# Nanobody mutations at a helix and strand surface of FliG

This site on FliG, a flagellar motor switch protein from Bacillaceae, poses a mixed chemical problem. Aromatic and aliphatic side chains from a helix and neighbouring strands lie among acidic groups, so a binder must cover nonpolar surface while accommodating charge. All structures and binding effects described here are computed, not measured.

Target sequence: MKIFLCGSNQLSTFDRAEIKSFLHEYAHKHEIHILCYKTIESEVLRFFVENEHLASHLFIYTIQPLHTFTEEFQKVVSFLYEQGAYIRSFDHENAAIYRSIYVSFVKQIVEDMDLVICFYNGDKHTAIIPIDIAKEIQKDAIIYDLPGTQATKANETFEQKLRM

Starting nanobody: QVQLQESGGGLVQAGGSLRLSCAASGSILSIFLMGWYRQAPGKEREQVAGIMSGGRAYYADSVKGRFTISRDNDTVYLQMNSLKPEDTAVYYCAAVARSSDDSRSWRLYWGQGTQVTVSS

Predicted starting complex, target first:
């Protein structure tokens, strides 16, 4: 199955553990597609660096040319490519990535996917944009709840009880 | 093809409990996930809960701590506790699966739905 992974870019330790556990279970059975732009990509890339025998299951997308990224990012991607990962840059040359540009590239990726999974902790509404795109083009998508916001909800419930 | 059959819906008082079941049948090659969606009158269908083949569950914020999803083979269960009037909806089972009739394609299959009504 071709799975596009997206979600929150500000991850707790528990959020990272959940994503890592998902990848341990499914990465060897499926294609893992990620767009490296303000999402979960650092945790996904870390997993595949630590599990380089799975690299052929990883499909890496960048909006801008690879040389515009940090030296550290370029080294990680080059290593994964040597281990069998797939890399596609859209080579968008403009410095600004407007929402409409982001949406158009996400749509191009998602059109070829079987499923979109959004690992979401409630940090930013923009993290679920790929879910909205998937619905628009009639692709299957799920929101996978991360534990990162659970402490906030528990605190709110406790405050409600004290108001009694 | 894959068929989904829901059961366990009905009328319940607020604060009560219901257990929904959904059985998958037909020419099933593999199931990646099974889950529940709901649609109240005049509202869009929304995700409620799901469970992946490895046992990983996920929940909508509105049902966390009250609903529990579980799976036994090709049957998924939704235990609904502390029910509220706002939980009133038609509940649909869904599965992302491959049929042996079309082993190259993953599809989203839907049940017919079961009515849940929570009275105040």
């Amino acid at each position: 199955m071709k799975i596009f992974l997206c979600g929150s870019n500000q991850l707790s330790t528990f959020d990272r553990a959940e994503i890592k556990s998902f990848l341990h279970e499914y990465a060897h059975k499926h294609e893992i597609h990620i767009l490296c732009y303000k999402t979960i990509e650092s945790e996904v890339l870390r997993f595949f660096v630590e599990n380089e025998h799975l690299a052929s299951h990883l499909f890496i997308y960048t909006i801008q040319p690879l040389h515009t990224f940090t030296e550290e990012f370029q080294k990680v991607v080059s290593f994964l490519y040597e281990q069998g990962a797939y890399i596609r840059s859209f080579d968008h040359e403009n410095a600004a990535i407007y929402r409409s540009i982001y949406v158009s590239f996400v749509k191009q990726i998602v059109e070829d996917m079987d499923l979109v999974i959004c690992f979401y902790n409630g940090d930013k509404h923009t993290a679920i944009i790929p879910i909205d795109i998937a619905k628009e083009i009639q692709k299957d998508a799920i929101i996978y709840d991360l534990p990162g916001t659970q402490a906030t909800k528990a605190n709110e419930t406790f405050e409600q009880k004290l108001r009694m | 093809q894959v068929q989904l059959q829901e059961s366990g819906g009905g009328l319940v008082q607020a604060g009560g409990s219901l257990r929904l079941s959904c059985a998958a049948s037909g020419s099933i090659l593999s199931i990646f996930l099974m889950g529940w969606y709901r649609q109240a009158p005049g509202k869009e269908r929304e995700q409620v809960a799901g469970i992946m083949s490895g046992g990983r569950a996920y929940y909508a914020d509105s049902v966390k701590g009250r609903f529990t999803i579980s799976r036994d083979n090709d049957t998924v269960y939704l235990q609904m506790n502390s029910l509220k009037p706002e939980d009133t909806a038609v509940y649909y089972c869904a599965a992302v699966a491959r049929s042996s009739d079309d082993s190259r394609s993953w599809r989203l299959y839907w049940g017919q739905g079961t009515q849940v009504t929570v009275s105040s």

Numbering is sequential along each chain, with no antibody scheme. Mutations are in the nanobody, and each mutant is compared with the parent, the best design so far.

## R56->V and W106->F

R56 in CDR2 forms a salt bridge with target E25, hydrogen-bonds to S21 and lies against F22 and Y144. W106 in CDR3 touches target M1 and D114. The mutant scores far below the parent and has no reliable pose. Valine cannot keep arginine's polar contacts, a plausible cost, though the smaller ring at 106 may also matter.

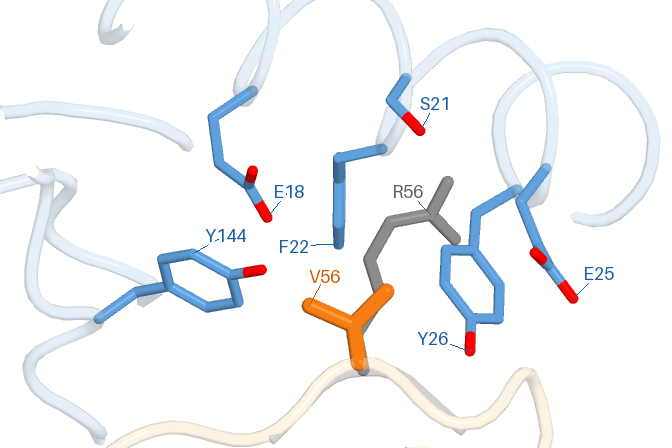
R56->V laid onto the parent's pose, with the old side chain gray, the new one orange, and target residues including S21 and E25 blue. The close-ups each come from a single predicted structure, whose polar contacts are dashed; a bond that most other predictions lack is treated as absent in the text.

## G54->N and L108->V

The backbone of G54 in CDR2 hydrogen-bonds to target Y26, and L108 in CDR3 rests on target D140. Predicted affinity falls sharply, leaving the binding mode uncertain. There may be little room for a side chain at 54.

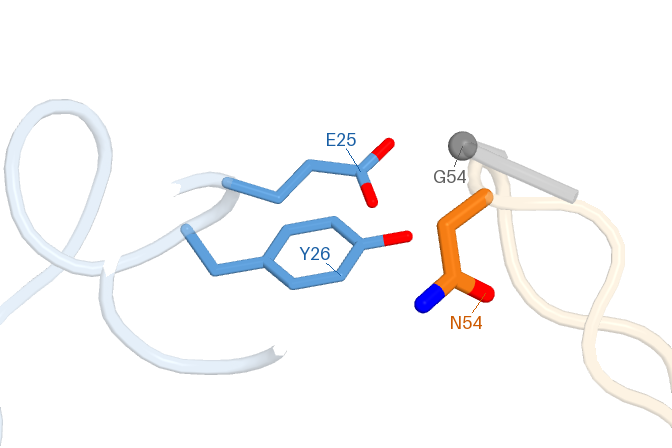
G54->N beside target E25 and Y26.

## R56->K and W106->Y

R56 bonds to target S21 and E25, while W106 covers target M1 and D114. These conservative mutations are expected to hurt badly, and no dependable complex emerges. Lysine keeps the charge but lacks arginine's flat end group, so shape may matter.

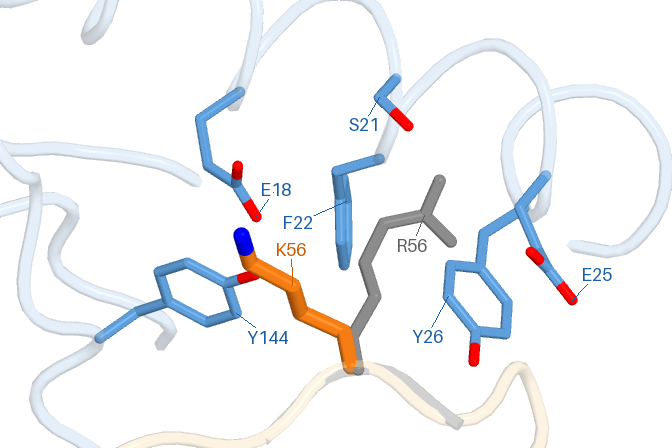
R56->K overlaid on the parent's pose near target S21, F22 and E25.

## Y58->K and V96->H

Y58 in CDR2 lies on target I142 and Y144, and V96 in CDR3 grazes target M1. The mutant greatly underperforms in silico and cannot be placed with confidence. Both mutations bring polar groups toward nonpolar surface, a likely penalty.

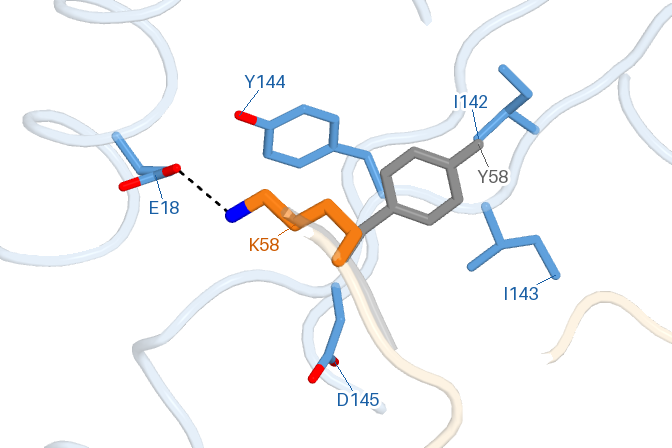
Y58->K beside target I142 and Y144.

## S53->T and L108->N

S53 in CDR2 hydrogen-bonds to target Y26 through backbone and side chain, and L108 touches target D140. The pair is predicted to improve binding, and this mutant becomes the parent.

N108 adds a hydrogen bond to target D140, which plausibly prefers an amide neighbour to a hydrocarbon. T53 keeps only the backbone bond, G54 loses its bond to target Y26, and binder F32 leaves target I3. The new polar contact may outweigh these losses, although neither mutation is tested alone.

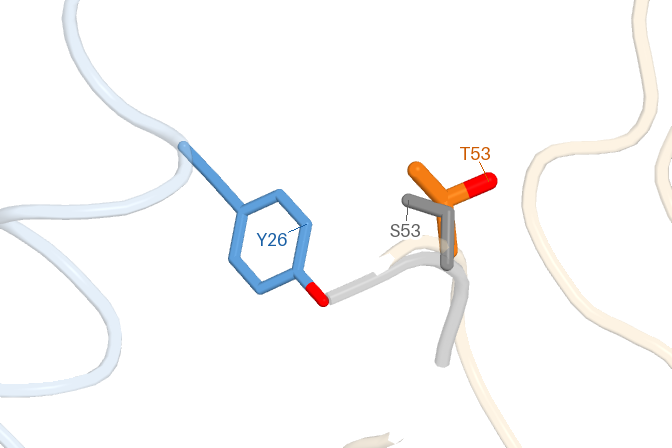
S53->T beside target Y26.

## F32->M and R56->K

F32 in CDR1 sits among target M1, Y26, H30 and L115. In this parent, R56 pairs with target E18 as well as E25. Predicted affinity falls steeply, with no trustworthy pose. Exchanging flat groups for flexible chains may loosen the fit at either position.

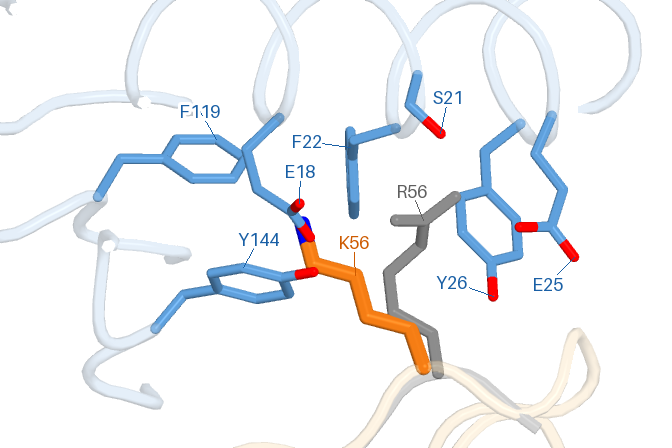
R56->K placed on the parent's pose near target E18, E25 and Y144.

## T53->D, Y58->D and Y59->N

In CDR2, the backbones of T53 and Y59 bond to target Y26 and D145 respectively, and Y58 covers target I142 and Y144. Together the mutations are predicted to impair binding severely. The geometry is unresolved, but added carboxylates probably suit this acidic site poorly.

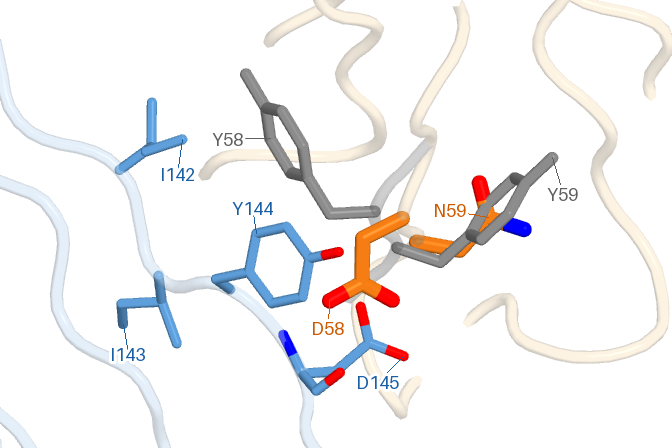
Y58->D and Y59->N on the parent's pose, along target I142 to D145.

## G54->S and Y58->H

G54 now just brushes target E25, while Y58 rests on target I142 and Y144. This mutant scores far below the parent, without a convincing pose. Serine may restrict the loop, or histidine may cover the target strand less well.

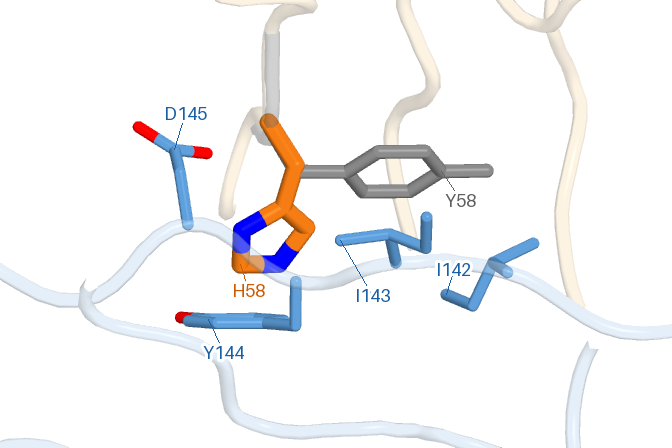
Y58->H superimposed on the parent's pose near target I142 and Y144.

## M52->F, V96->L and N108->T

M52 in CDR2 contacts target F22, Y26 and Y144. V96 and N108 both touch target D140, the latter with a hydrogen bond. Predicted affinity rises, and all three mutations carry forward.

F52 keeps the aromatic neighbours and also reaches target I117 and I142. L96 lies against target M1 and L115, T108 preserves the bond to target D140, and binder F32 regains target I3. Fuller hydrophobic packing is the likely benefit, though it cannot be assigned to one mutation.

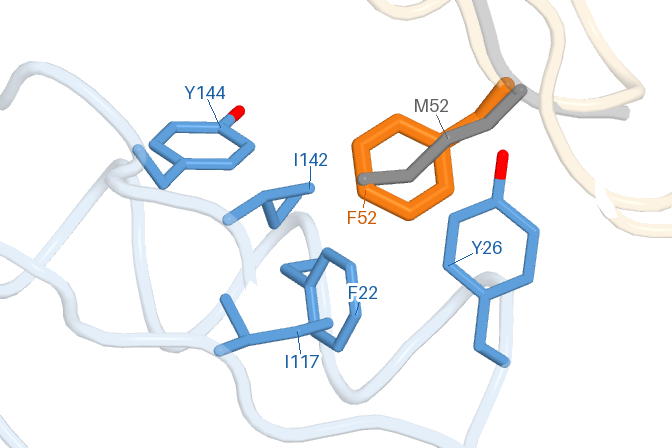
M52->F among target F22, Y26, I117, I142 and Y144.

## F32->Y and L33->K

F32 nestles against target M1, I3, Y26, H30 and L115, and its CDR1 neighbour L33 touches target I142. The mutations are expected to hurt greatly, and the pose is uncertain. Burying a hydroxyl or a charge here probably costs favourable contact with water.

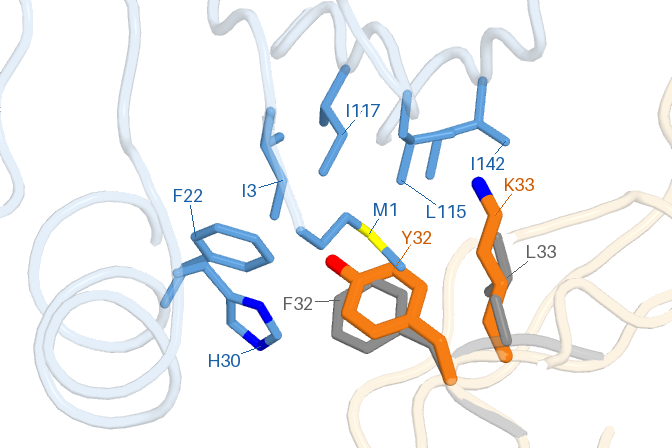
F32->Y and L33->K on the parent's pose near target I3, L115 and I142.

## L33->I and R56->H

L33 contacts target I142. R56 forms salt bridges with target E18 and E25 and hydrogen bonds with S21 and Y144. The mutant outperforms the parent in silico and replaces it.

H56 hydrogen-bonds to target S21 and Y26 and fits against F22, E25 and Y144. I33 only skims target L115 and I142, and W106 loses target D114. The salt bridges thus appear dispensable, perhaps because a compact polar ring combines packing with hydrogen bonding. The share due to I33 is unknown.

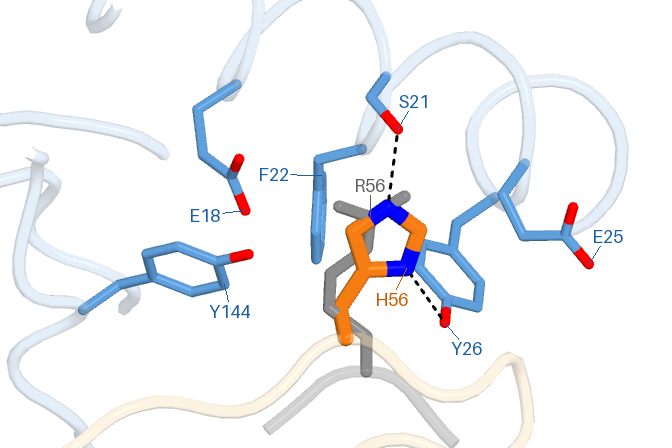
R56->H among target S21, F22, E25, Y26 and Y144.

## G54->S and Y59->T

The G54 backbone again bonds to target Y26 in this parent, and that of Y59 bonds to target D145. Predicted affinity falls a long way, with no reliable structure. Either mutation could disturb backbone geometry, and the poor showing of every mutant at 54 suggests that glycine suits this loop.

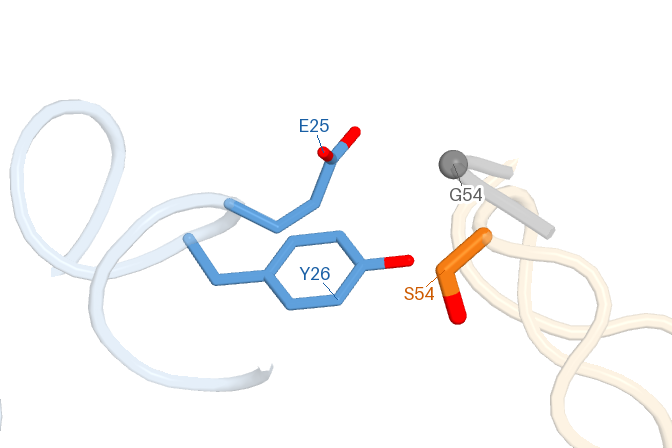
G54->S beside target E25 and Y26.

## F32->Y and I33->W

F32 occupies the patch around target I3 and L115, while I33 lightly touches target L115 and I142. The pair is predicted to impair binding heavily. No clear pose results, but the larger side chains may crowd this patch.

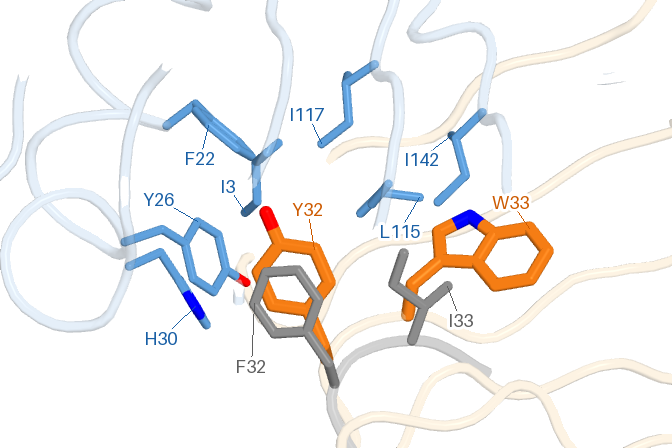
F32->Y and I33->W near target I3, Y26, L115 and I142.

## F52->Y and L96->R

F52 meets target F22, Y26, I117, I142 and Y144, and L96 meets target M1 and L115. The mutant scores far lower and lacks a settled pose. A hydroxyl or a guanidinium group would probably find few partners in these largely nonpolar surroundings.

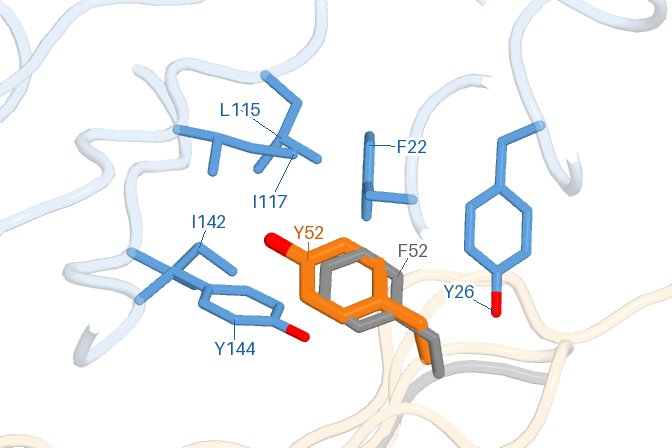
F52->Y laid onto the parent's pose near target F22, I117 and I142.

## T53->F and H56->W

T53 has only slight contact with target Y26, whereas H56 hydrogen-bonds to target S21 and Y26. In silico, the mutant underperforms by a wide margin, and its placement is doubtful. The bulky rings may hold CDR2 away from the target helix.

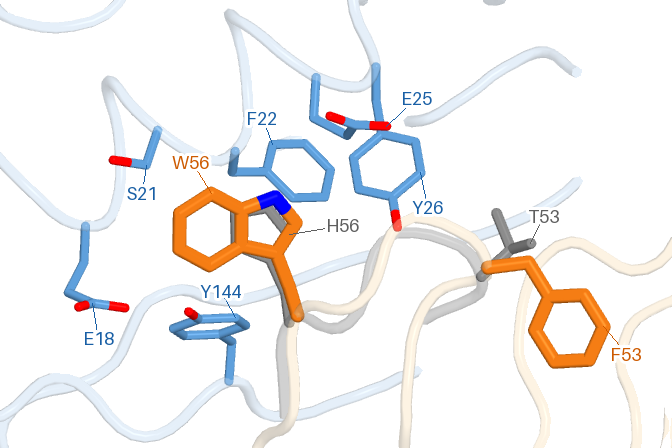
H56->W and T53->F near target S21, E25 and Y26.

## F32->K, H56->V and Y58->R

F32 covers the patch around target L115, H56 bonds to target S21 and Y26, and Y58 lies on target I142 and Y144. Predicted affinity falls drastically, with no credible pose. Positive charge apparently cannot make up for the lost rings, even on an acidic site.

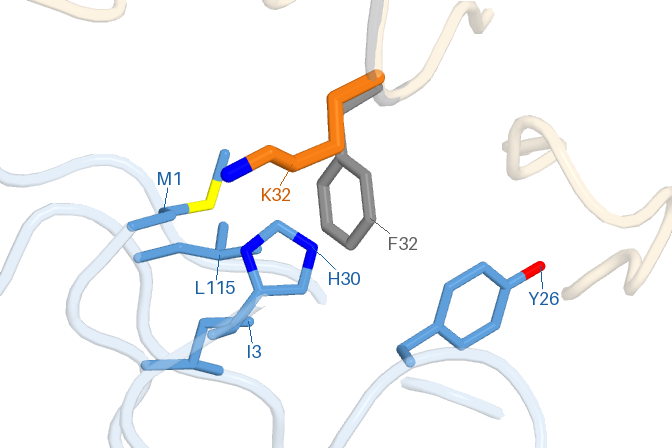
F32->K on the parent's pose among target M1, I3, Y26, H30 and L115.

## Y58->M, Y59->D and L96->F

Y58 touches target I142 and Y144, the Y59 backbone bonds to target D145, and L96 touches target M1 and L115. The mutant scores far below the parent.

M58 keeps the same neighbours, and F96 adds target D140. However, D59 and binder D61 now sit close to target D145, binder K64 no longer rests against it, and F52 loses target I142. Repulsion between carboxylates is the likeliest cost, despite I33 gaining contact with target I142 and W106 with target D114.

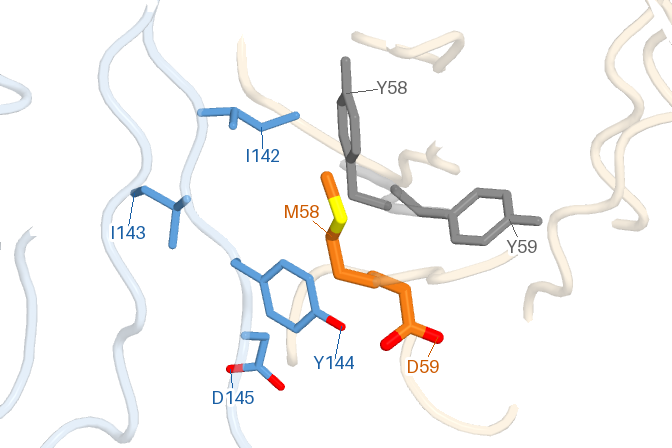
Y58->M and Y59->D along target I142 to D145.

## Y59->D, W106->R and T108->G

Y59 bonds through its backbone to target D145, W106 lies on target M1, and T108 bonds to target D140. The combination is expected to hurt severely and yields no firm pose. Aspartate may again repel target D145, while the CDR3 mutations remove a ring and a hydrogen-bonding hydroxyl.

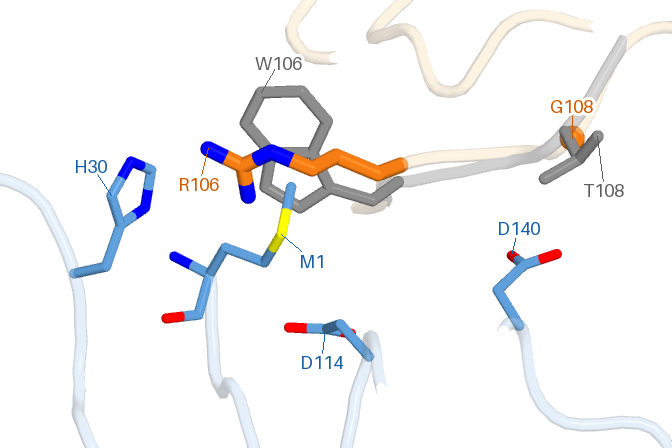
W106->R and T108->G on the parent's pose near target M1, D114 and D140.

## L33->I, M52->F, S53->T, R56->H, V96->L and L108->T together

The best design carries these mutations. It scores far above the starting nanobody, and its interface is predicted with confidence.

Final sequence: QVQLQESGGGLVQAGGSLRLSCAASGSILSIFIMGWYRQAPGKEREQVAGIFTGGHAYYADSVKGRFTISRDNDTVYLQMNSLKPEDTAVYYCAALARSSDDSRSWRTYWGQGTQVTVSS

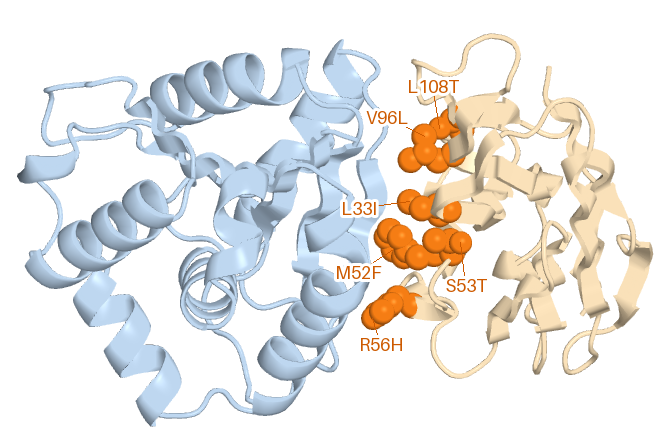
The final complex, with the target pale blue, the nanobody pale orange and the mutated side chains as orange spheres.

## What this target wants

The predictions favour a hydrophobic centre: binder F32 and L96 over target M1 and L115, F52 among target F22, Y26 and Y144, and Y58 along target I142 and Y144. They also favour retaining W106 and a modest aliphatic residue at 33.

Around that centre, they favour neutral hydrogen-bonding groups: histidine at 56 for target S21 and Y26, and threonine or asparagine at 108 for target D140. Binder G54 and Y59 supply backbone bonds, while framework Q47 bonds to the backbone of target I143 and K64 pairs with target D145.

Because mutations always come in groups, individual preferences remain inferences. The predictions argue against charges or added hydroxyls in the hydrophobic centre, a side chain at 54, tryptophan at 33 or 56, and acidic residues near target D145.